The starting design is a nanobody set against the CRISPR-associated endoribonuclease Cas2 from Thermoprotei.

Target sequence: MYVVVAYDISDEKVRGKVRRLLRRYGLSFISRSVYAGRLSWNRALLISERVAKYLEERDSVVIVPVQNVDFSRTLIVTQNKISKNELQIYVAGEDI

Starting nanobody: QVQLVESGGGLVQPGGRLRLSCAASGFTFIPLEMQWYRQSPGTERELVAAISMRGGETDYGDSVKGRFTISRDNAKTTVYLEMNSLKPEDTATYYCSASNGFETYWGRGTQVTVSS

The two are predicted to dock like this:
């Protein structure tokens, strides 16, 4: 099973703590404020408990469970600045 | 196949500086993020620095913030680590890594030793 984690956190020190926690659980950067990776739901619940201790009044974190087949269909769409602003579509689970 | 090759490690005196390089090849698309980790014998691997390859956002471990700088060259799919004010505590094997959103790939590491 995969999870997608998105956060909205105002304080940079808190954001840094959350990023490091997500990396410790093996999640990887996808986009600004978005991490994803293979994780059991029990470990996702542990993340939620730990993150809750860091959050301030207006902060939030969303953890979305995703089945393997659906995650493998993820589209990452970006403007490619190396290729003179061409759009790039990146599909998770494709070649590296 | 994906390869990450670190270079620039070595022996340096306390207070010295080093520049590490990591060249990535074999990716179909530029990685979403590249990172430097380090590990000393008997300890867990720890994050030193990370950079998002498209946006250039950086993240640093607390013990290196202000002394180390990560940068990128997307045309070469390469990241650098400028290491200033080196301390004996910075002695470790430094690993380059690259993430594509669901997998992380690792280099073989380069040794940095800070000693008199």
């Amino acid at each position: 099973m995969y999870v997608v984690v998105a956060y909205d956190i105002s304080d940079e020190k808190v954001r840094g703590k959350v990023r490091r926690l997500l990396r410790r659980y093996g999640l990887s950067f996808i986009s600004r404020s978005v991490y994803a990776g293979r994780l059991s739901w029990n470990r996702a619940l542990l993340i939620s408990e730990r993150v809750a201790k860091y959050l301030e009044e207006r902060d939030s974190v969303v953890i979305v469970p995703v089945q393997n087949v659906d995650f493998s269909r993820t589209l990452i769409v970006t403007q490619n600045k190396i290729s003179k602003n061409e759009l790039q579509i990146y599909v998770a689970g494709e070649d590296i | 196949q994906v390869q990450l090759v670190e270079s620039g490690g070595g022996l340096v005196q306390p207070g010295g500086r080093l520049r590490l390089s990591c060249a990535a090849s074999g990716f179909t698309f530029i990685p979403l993020e590249m990172q430097w980790y380090r590990q000393s014998p008997g300890t867990e691997r720890e994050l030193v620095a990370a950079i998002s390859m498209r946006g250039g956002e950086t993240d640093y471990g607390d013990s290196v913030k202000g002394r180390f700088t990560i940068s990128r060259d997307n045309a070469k799919t390469t990241v650098y680590l400028e290491m200033n004010s080196l301390k004996p505590e910075d002695t470790a094997t430094y690993y380059c890594s690259a993430s594509n959103g669901f997998e992380t790939y690792w280099g073989r590491g380069t040794q940095v030793t800070v000693s008199s």

All structures and binding outcomes here are computed predictions, not measurements. Residues are numbered sequentially along each chain, not by an antibody scheme.

The binder's E33, D59 and D62 form salt bridges with a target helix carrying R19, R20 and R23. In CDR1, binder L32 rests against target F29, I30 and I76, while F102 in CDR3 lies against target F71 and A92. Each step alters the parent, the best design so far, and its changes are kept only if predicted binding improves.

## Step 1: E33W+D59E

E33W+D59E on the target: probable large impairment. The variant cannot be placed reliably. In the parent, both acids pair with target R23, and D59 also with R19. Glutamate keeps the charge at 59, so the likelier culprit is the bulky, neutral tryptophan at 33.

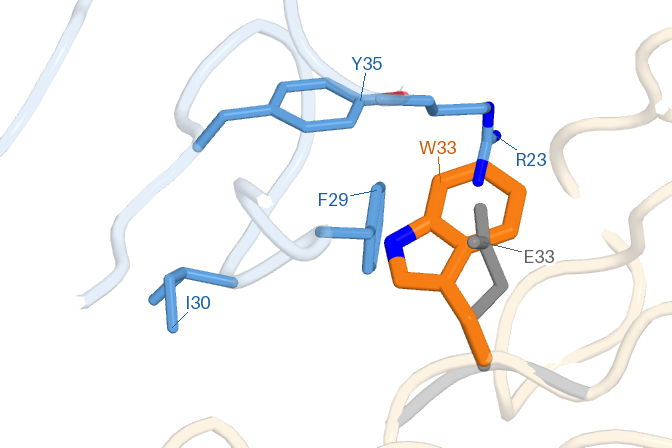
E33W laid onto the parent's pose near target R23, F29, I30 and Y35, with the old side chain gray, the new one orange and target residues blue. Throughout, dashed lines are the polar contacts of just the one model drawn; the text follows the consensus of the predictions, so the two can differ.

## Step 2: F29G+S52T+S99T+N100D

The way I read the prediction, F29G+S52T+S99T+N100D is a non-event for binding. Binder position 29 loses its contact with target Q88 and Y90, suggesting that its ring is dispensable. T52 still meets target F29, T99 settles against target S28, and D100 remains marginal.

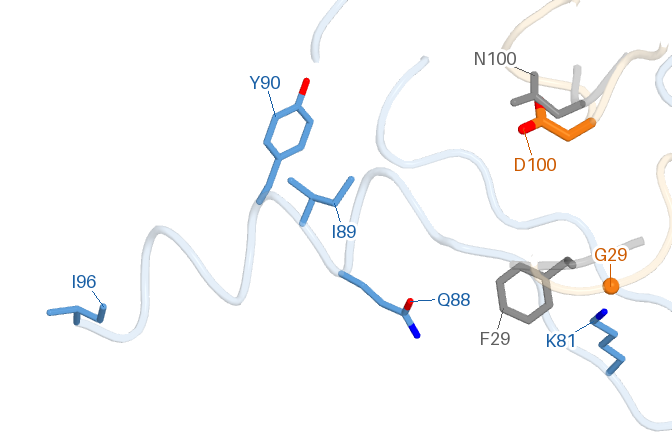
F29G and N100D with target K81, Q88, I89, Y90 and I96.

## Step 3: G26F+Q35W

After G26F+Q35W, predicted binding deteriorates sharply, and no trustworthy pose remains. Binder G26 has no regular target contact and Q35 only grazes target R23, so lost contacts explain little. The large rings may distort CDR1 or crowd the approach to R23.

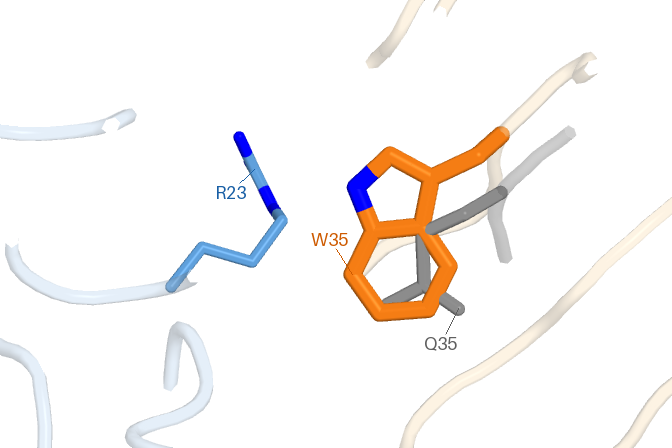
Q35W beside target R23.

## Step 4: T28Y+R54N

With T28Y+R54N, the complex is expected to form about as readily. Binder Y28 lies more fully against target D95 and I96, while N54 gives up the arginine's hydrogen bonds to target T78 and Q88. Either these effects cancel or neither matters much.

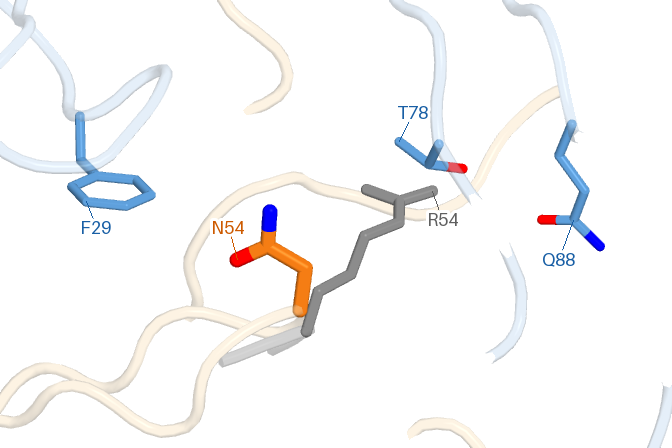
R54N with target F29, T78 and Q88.

## Step 5: F27Y+S99T+F102Y+Y105Q

The predicted effect of F27Y+S99T+F102Y+Y105Q on binding is negative. Binder Y102 keeps target F71 and A92 and adds Y2 and G93, but binder R54 loses its hydrogen bond to target Q88. Positions 27 and 105 stay clear of the target, and 99 only brushes it. The new hydroxyl at 102 may suit this largely nonpolar patch poorly, though no change is isolated.

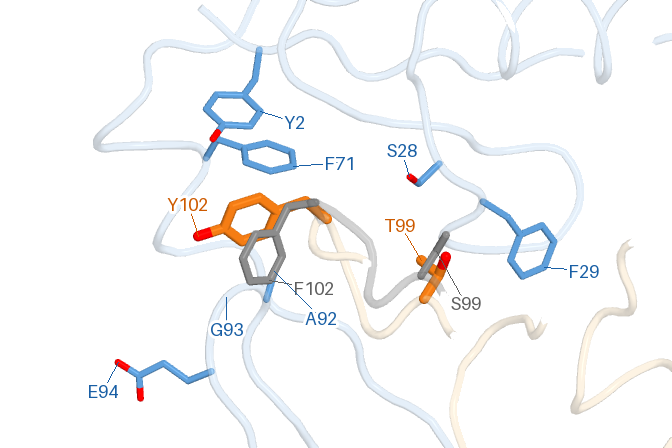
F102Y and S99T with target Y2, S28, F29, F71 and A92.

## Step 6: D59Y+T104S

D59Y+T104S on the target: probable impairment. Binder Y59 leans on target R20 and R23, but cannot replace the aspartate's salt bridges to R19 and R23. Since position 104 loses only a faint touch on target S28, the missing negative charge is the more plausible cause.

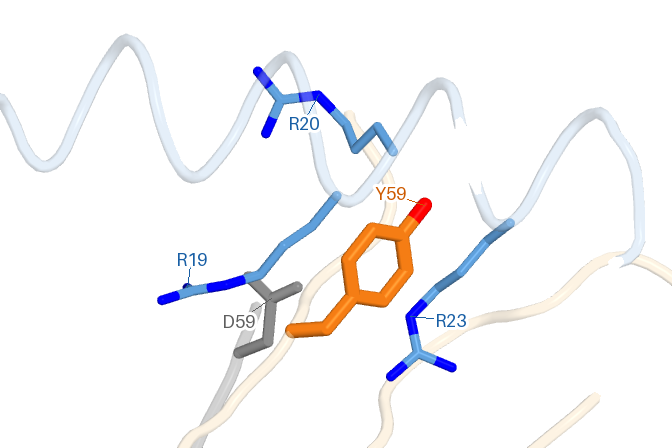
D59Y facing target R19, R20 and R23.

## Step 7: G101Q+E103R

As I see it, G101Q+E103R is a predicted gain for binding, and this variant becomes the parent. Binder Q101 rests on target F71, which the glycine only skimmed. R103 forms a salt bridge with target E94, where the glutamate had no lasting partner, and binder F102 extends to target S72 and E94. A positive charge plausibly suits the target's acidic tail, although the two changes share the credit.

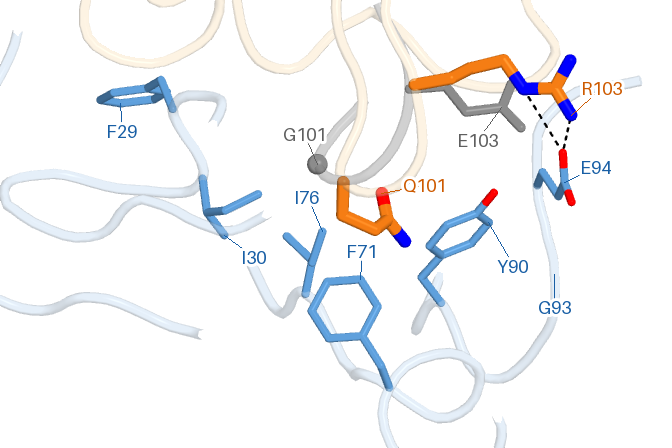
G101Q and E103R with target F71, G93 and E94.

## Step 8: G26I+N100H

Modelled binding after G26I+N100H deteriorates severely, leaving no dependable placement. Binder N100 only brushes target S28 and D95, and G26 has no regular partner, so the contacts offer no explanation. As in step 3, G26 is replaced, hinting that CDR1 needs the backbone freedom of glycine, but H100 could also be responsible.

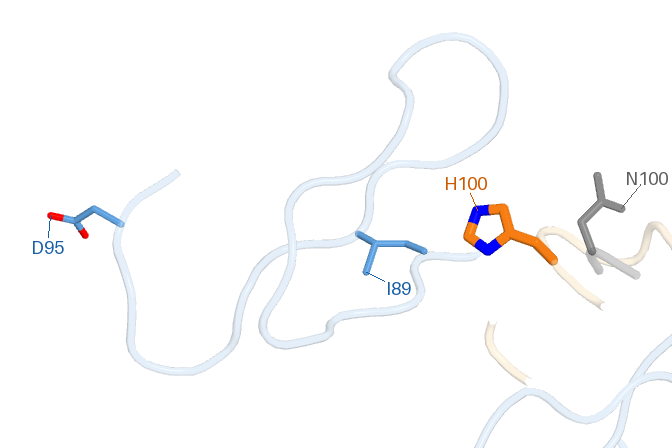
N100H near target I89 and D95.

## Step 9: F29R+R103W

Upon F29R+R103W, the complex is predicted to form less readily. Binder R29 meets target Y90 as the phenylalanine did. W103, however, finds no partner, the salt bridge to target E94 disappears, and binder F102 loses touch with E94 too. Putting a neutral ring in place of a positive charge near the acidic tail may be the cost.

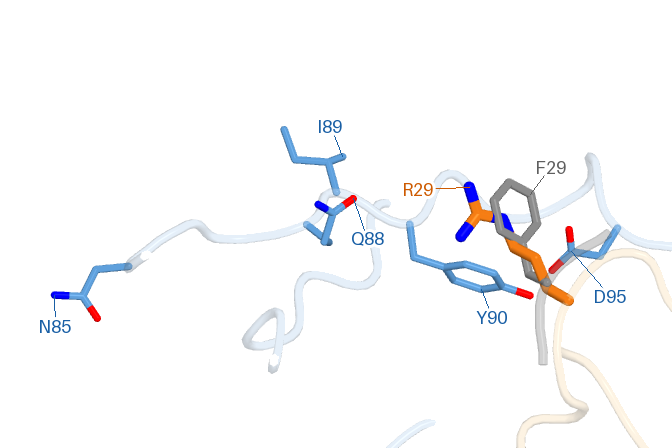
F29R with target Q88, I89 and Y90.

## Step 10: L32M+E33I

The computed effect of L32M+E33I on binding is strongly negative, with no credible pose. In the parent, binder L32 nestles against target I30 and I76, and E33 pairs with target R23 while touching target F29. Isoleucine cannot make that salt bridge, which echoes step 1, though methionine may also fit poorly.

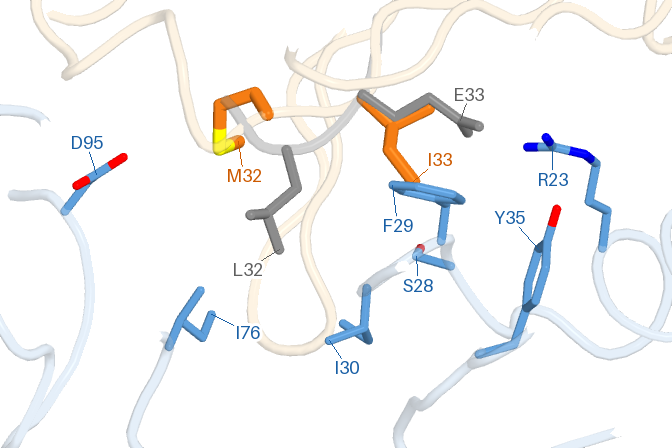
E33I and L32M laid onto the parent's pose, with target R23, F29, I30 and I76.

## Step 11: T28K+F102L

T28K+F102L on the target: probable large impairment. Binder L102 keeps target Y2 and F71 and reaches A36 and G37, but loses the ring's contacts with S72, G93 and E94. Binder K28 picks up target I96. Because position 28 accepted tyrosine earlier, I suspect the lost flat aromatic surface at 102, without excluding the lysine.

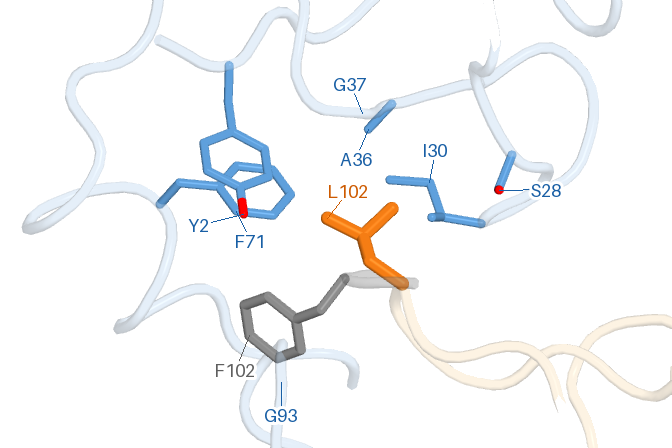
F102L with target Y2, A36, G37, F71 and G93.

## Step 12: E33D+Q35N

By my reading, E33D+Q35N is a heavy predicted loss for binding, and the pose becomes uncertain. Both binder side chains keep their chemistry but shorten by one carbon. In the parent, E33 bridges to target R23 and Q35 grazes it, so reach may matter as well as charge.

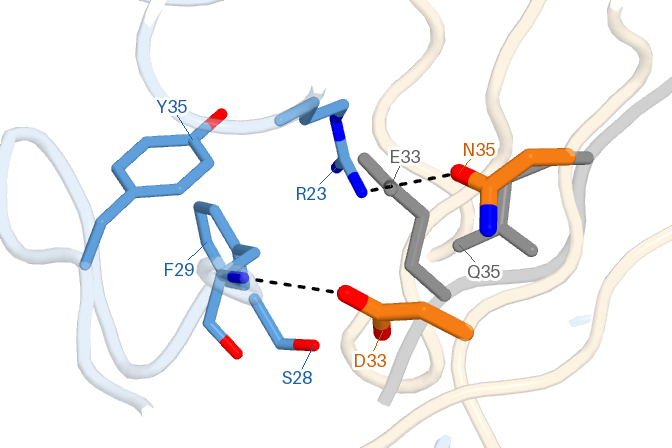
E33D and Q35N with target R23, S28, F29 and Y35.

## Step 13: D59E+R103K

After D59E+R103K, predicted binding remains comparable. Binder E59 keeps the salt bridges to target R19 and R23, though not R20. Either acid seems to serve here, which points to E33W as the trouble in step 1. K103 loses the bridge to target E94, so a positive charge near the tail may matter more than that particular pairing.

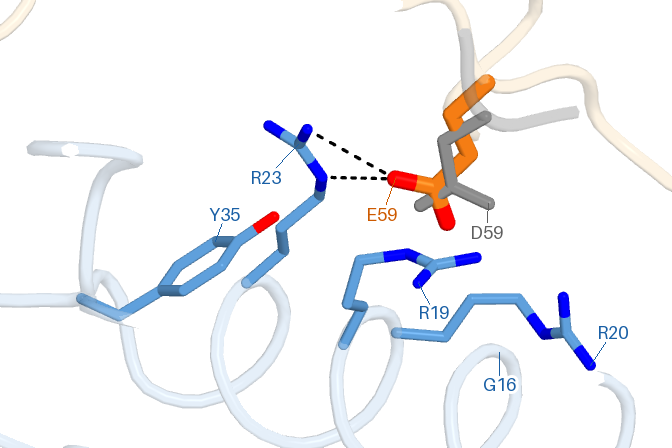
D59E with target R19, R20 and R23.

## Step 14: I30Y+R54H+E57Q+Y105K

With I30Y+R54H+E57Q+Y105K, the complex is expected to form more readily, and all four changes pass into the new parent. Binder Y30 gains contact with target Y90 as binder F29 loses it. K105 reaches target I96, and binder R103 adds a salt bridge to target D95. H54 stays against target T78 without the arginine's hydrogen bond, and Q57 stays against target R32 without the glutamate's salt bridge. A better fit to the tail may outweigh those losses, but no single change can be credited.

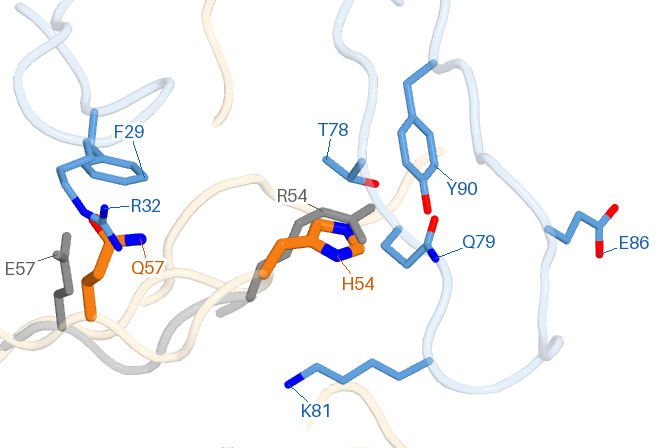
R54H and E57Q with target R32, T78 and K81.

## Step 15: Q101L+F102L

The modelled effect of Q101L+F102L on binding is negative. Binder L101 spreads from target F71 onto I30, T74, I76 and A92, yet L102 drops target S72 and G93, and binder V2 and K105 let go of target I96. Extra hydrophobic contact evidently guarantees nothing, and leucine again looks like a poor substitute at 102.

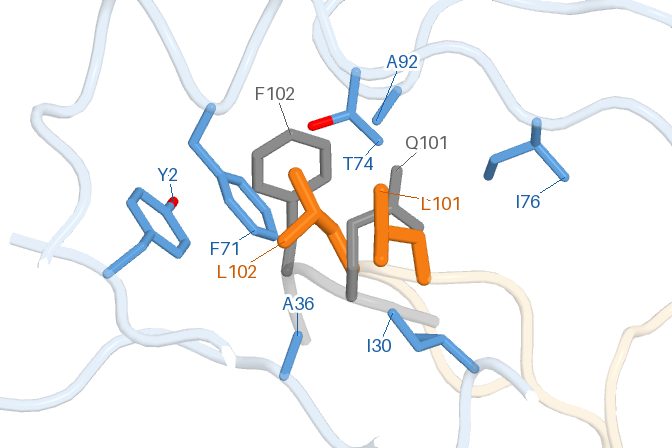
Q101L and F102L with target Y2, I30, F71, I76 and A92.

## Step 16: F27S+E33L

F27S+E33L on the target: probable severe impairment. No convincing pose emerges. Leucine at binder position 33 cannot pair with target R23 as the glutamate does. Binder F27 has no regular target contact, but may support CDR1 from within, so its loss could contribute.

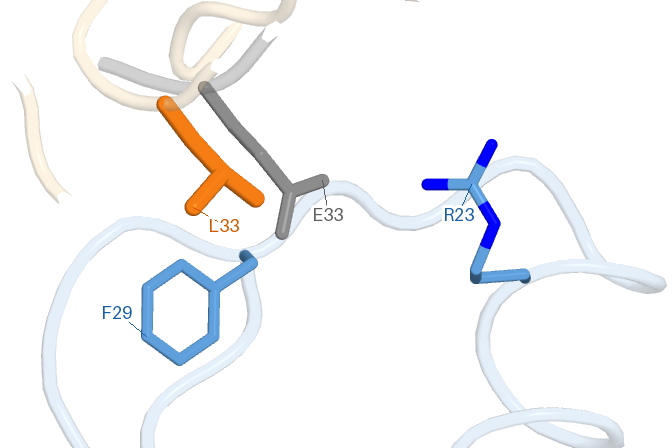
E33L beside target R23 and F29.

## Step 17: Y30I+Q101G

To my eye, Y30I+Q101G is a predicted gain for binding, and it is kept. Both positions regain their starting residues, and the pose shifts. Binder I30 touches target I76 as well as Y90, while G101 only skims the surface around target F71. Binder T28 gains a backbone-to-backbone hydrogen bond with target I96, and binder S99 a hydrogen bond to target S28. Smaller side chains may let the loops settle better, even though binder K105 leaves I96 and binder R72 comes near the like-charged target K81.

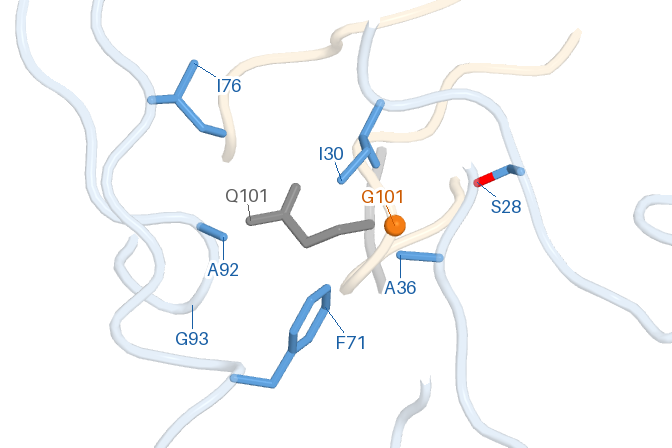
Q101G with target S28, I30, A36, F71 and I76.

## The final design

The best design is that of step 17: QVQLVESGGGLVQPGGRLRLSCAASGFTFIPLEMQWYRQSPGTERELVAAISMHGGQTDYGDSVKGRFTISRDNAKTTVYLEMNSLKPEDTATYYCSASNGFRTKWGRGTQVTVSS

It differs from the start by R54H+E57Q+E103R+Y105K. Its interface is modelled with confidence, and its predicted binding is far better than the starting design's.

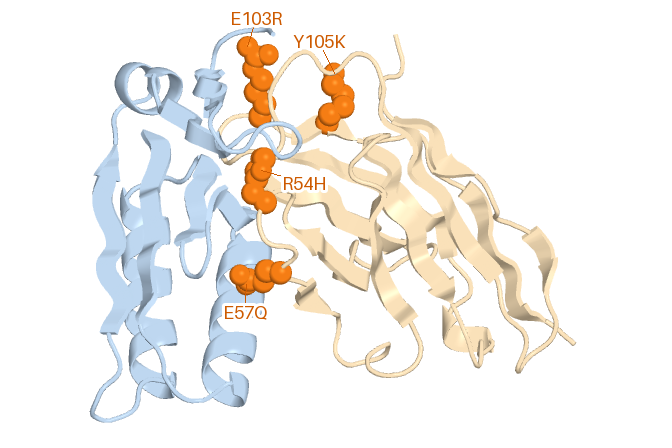
The whole final complex, with the target pale blue, the binder pale orange and side chains that differ from the start as orange spheres.

## What this target wants

The predictions favor acids facing the target's arginine helix: glutamate at binder 33 for R23, and aspartate or glutamate at 59 for R19 and R23. Binder D62, never varied, pairs with R20. Every variant replacing E33 loses a reliable pose, although each carries a second change.

On the nonpolar surface, they favor leucine at binder 32 against target I30 and I76, and phenylalanine at 102 against target Y2, F71 and A92. The acidic tail appears to prefer a positive residue at 103, where the final arginine pairs with target D95 and hydrogen-bonds to the backbone of G93. Isoleucine at binder 30 with glycine at 101 suits the final pose, while 29, 54 and 57 seem more forgiving.

The predictions argue against replacing E33, removing the charge at 59, or putting leucine or tyrosine at 102. More tentatively, they favor leaving binder G26 and Q35 alone, and they give no reason to add bulk merely to gain contact.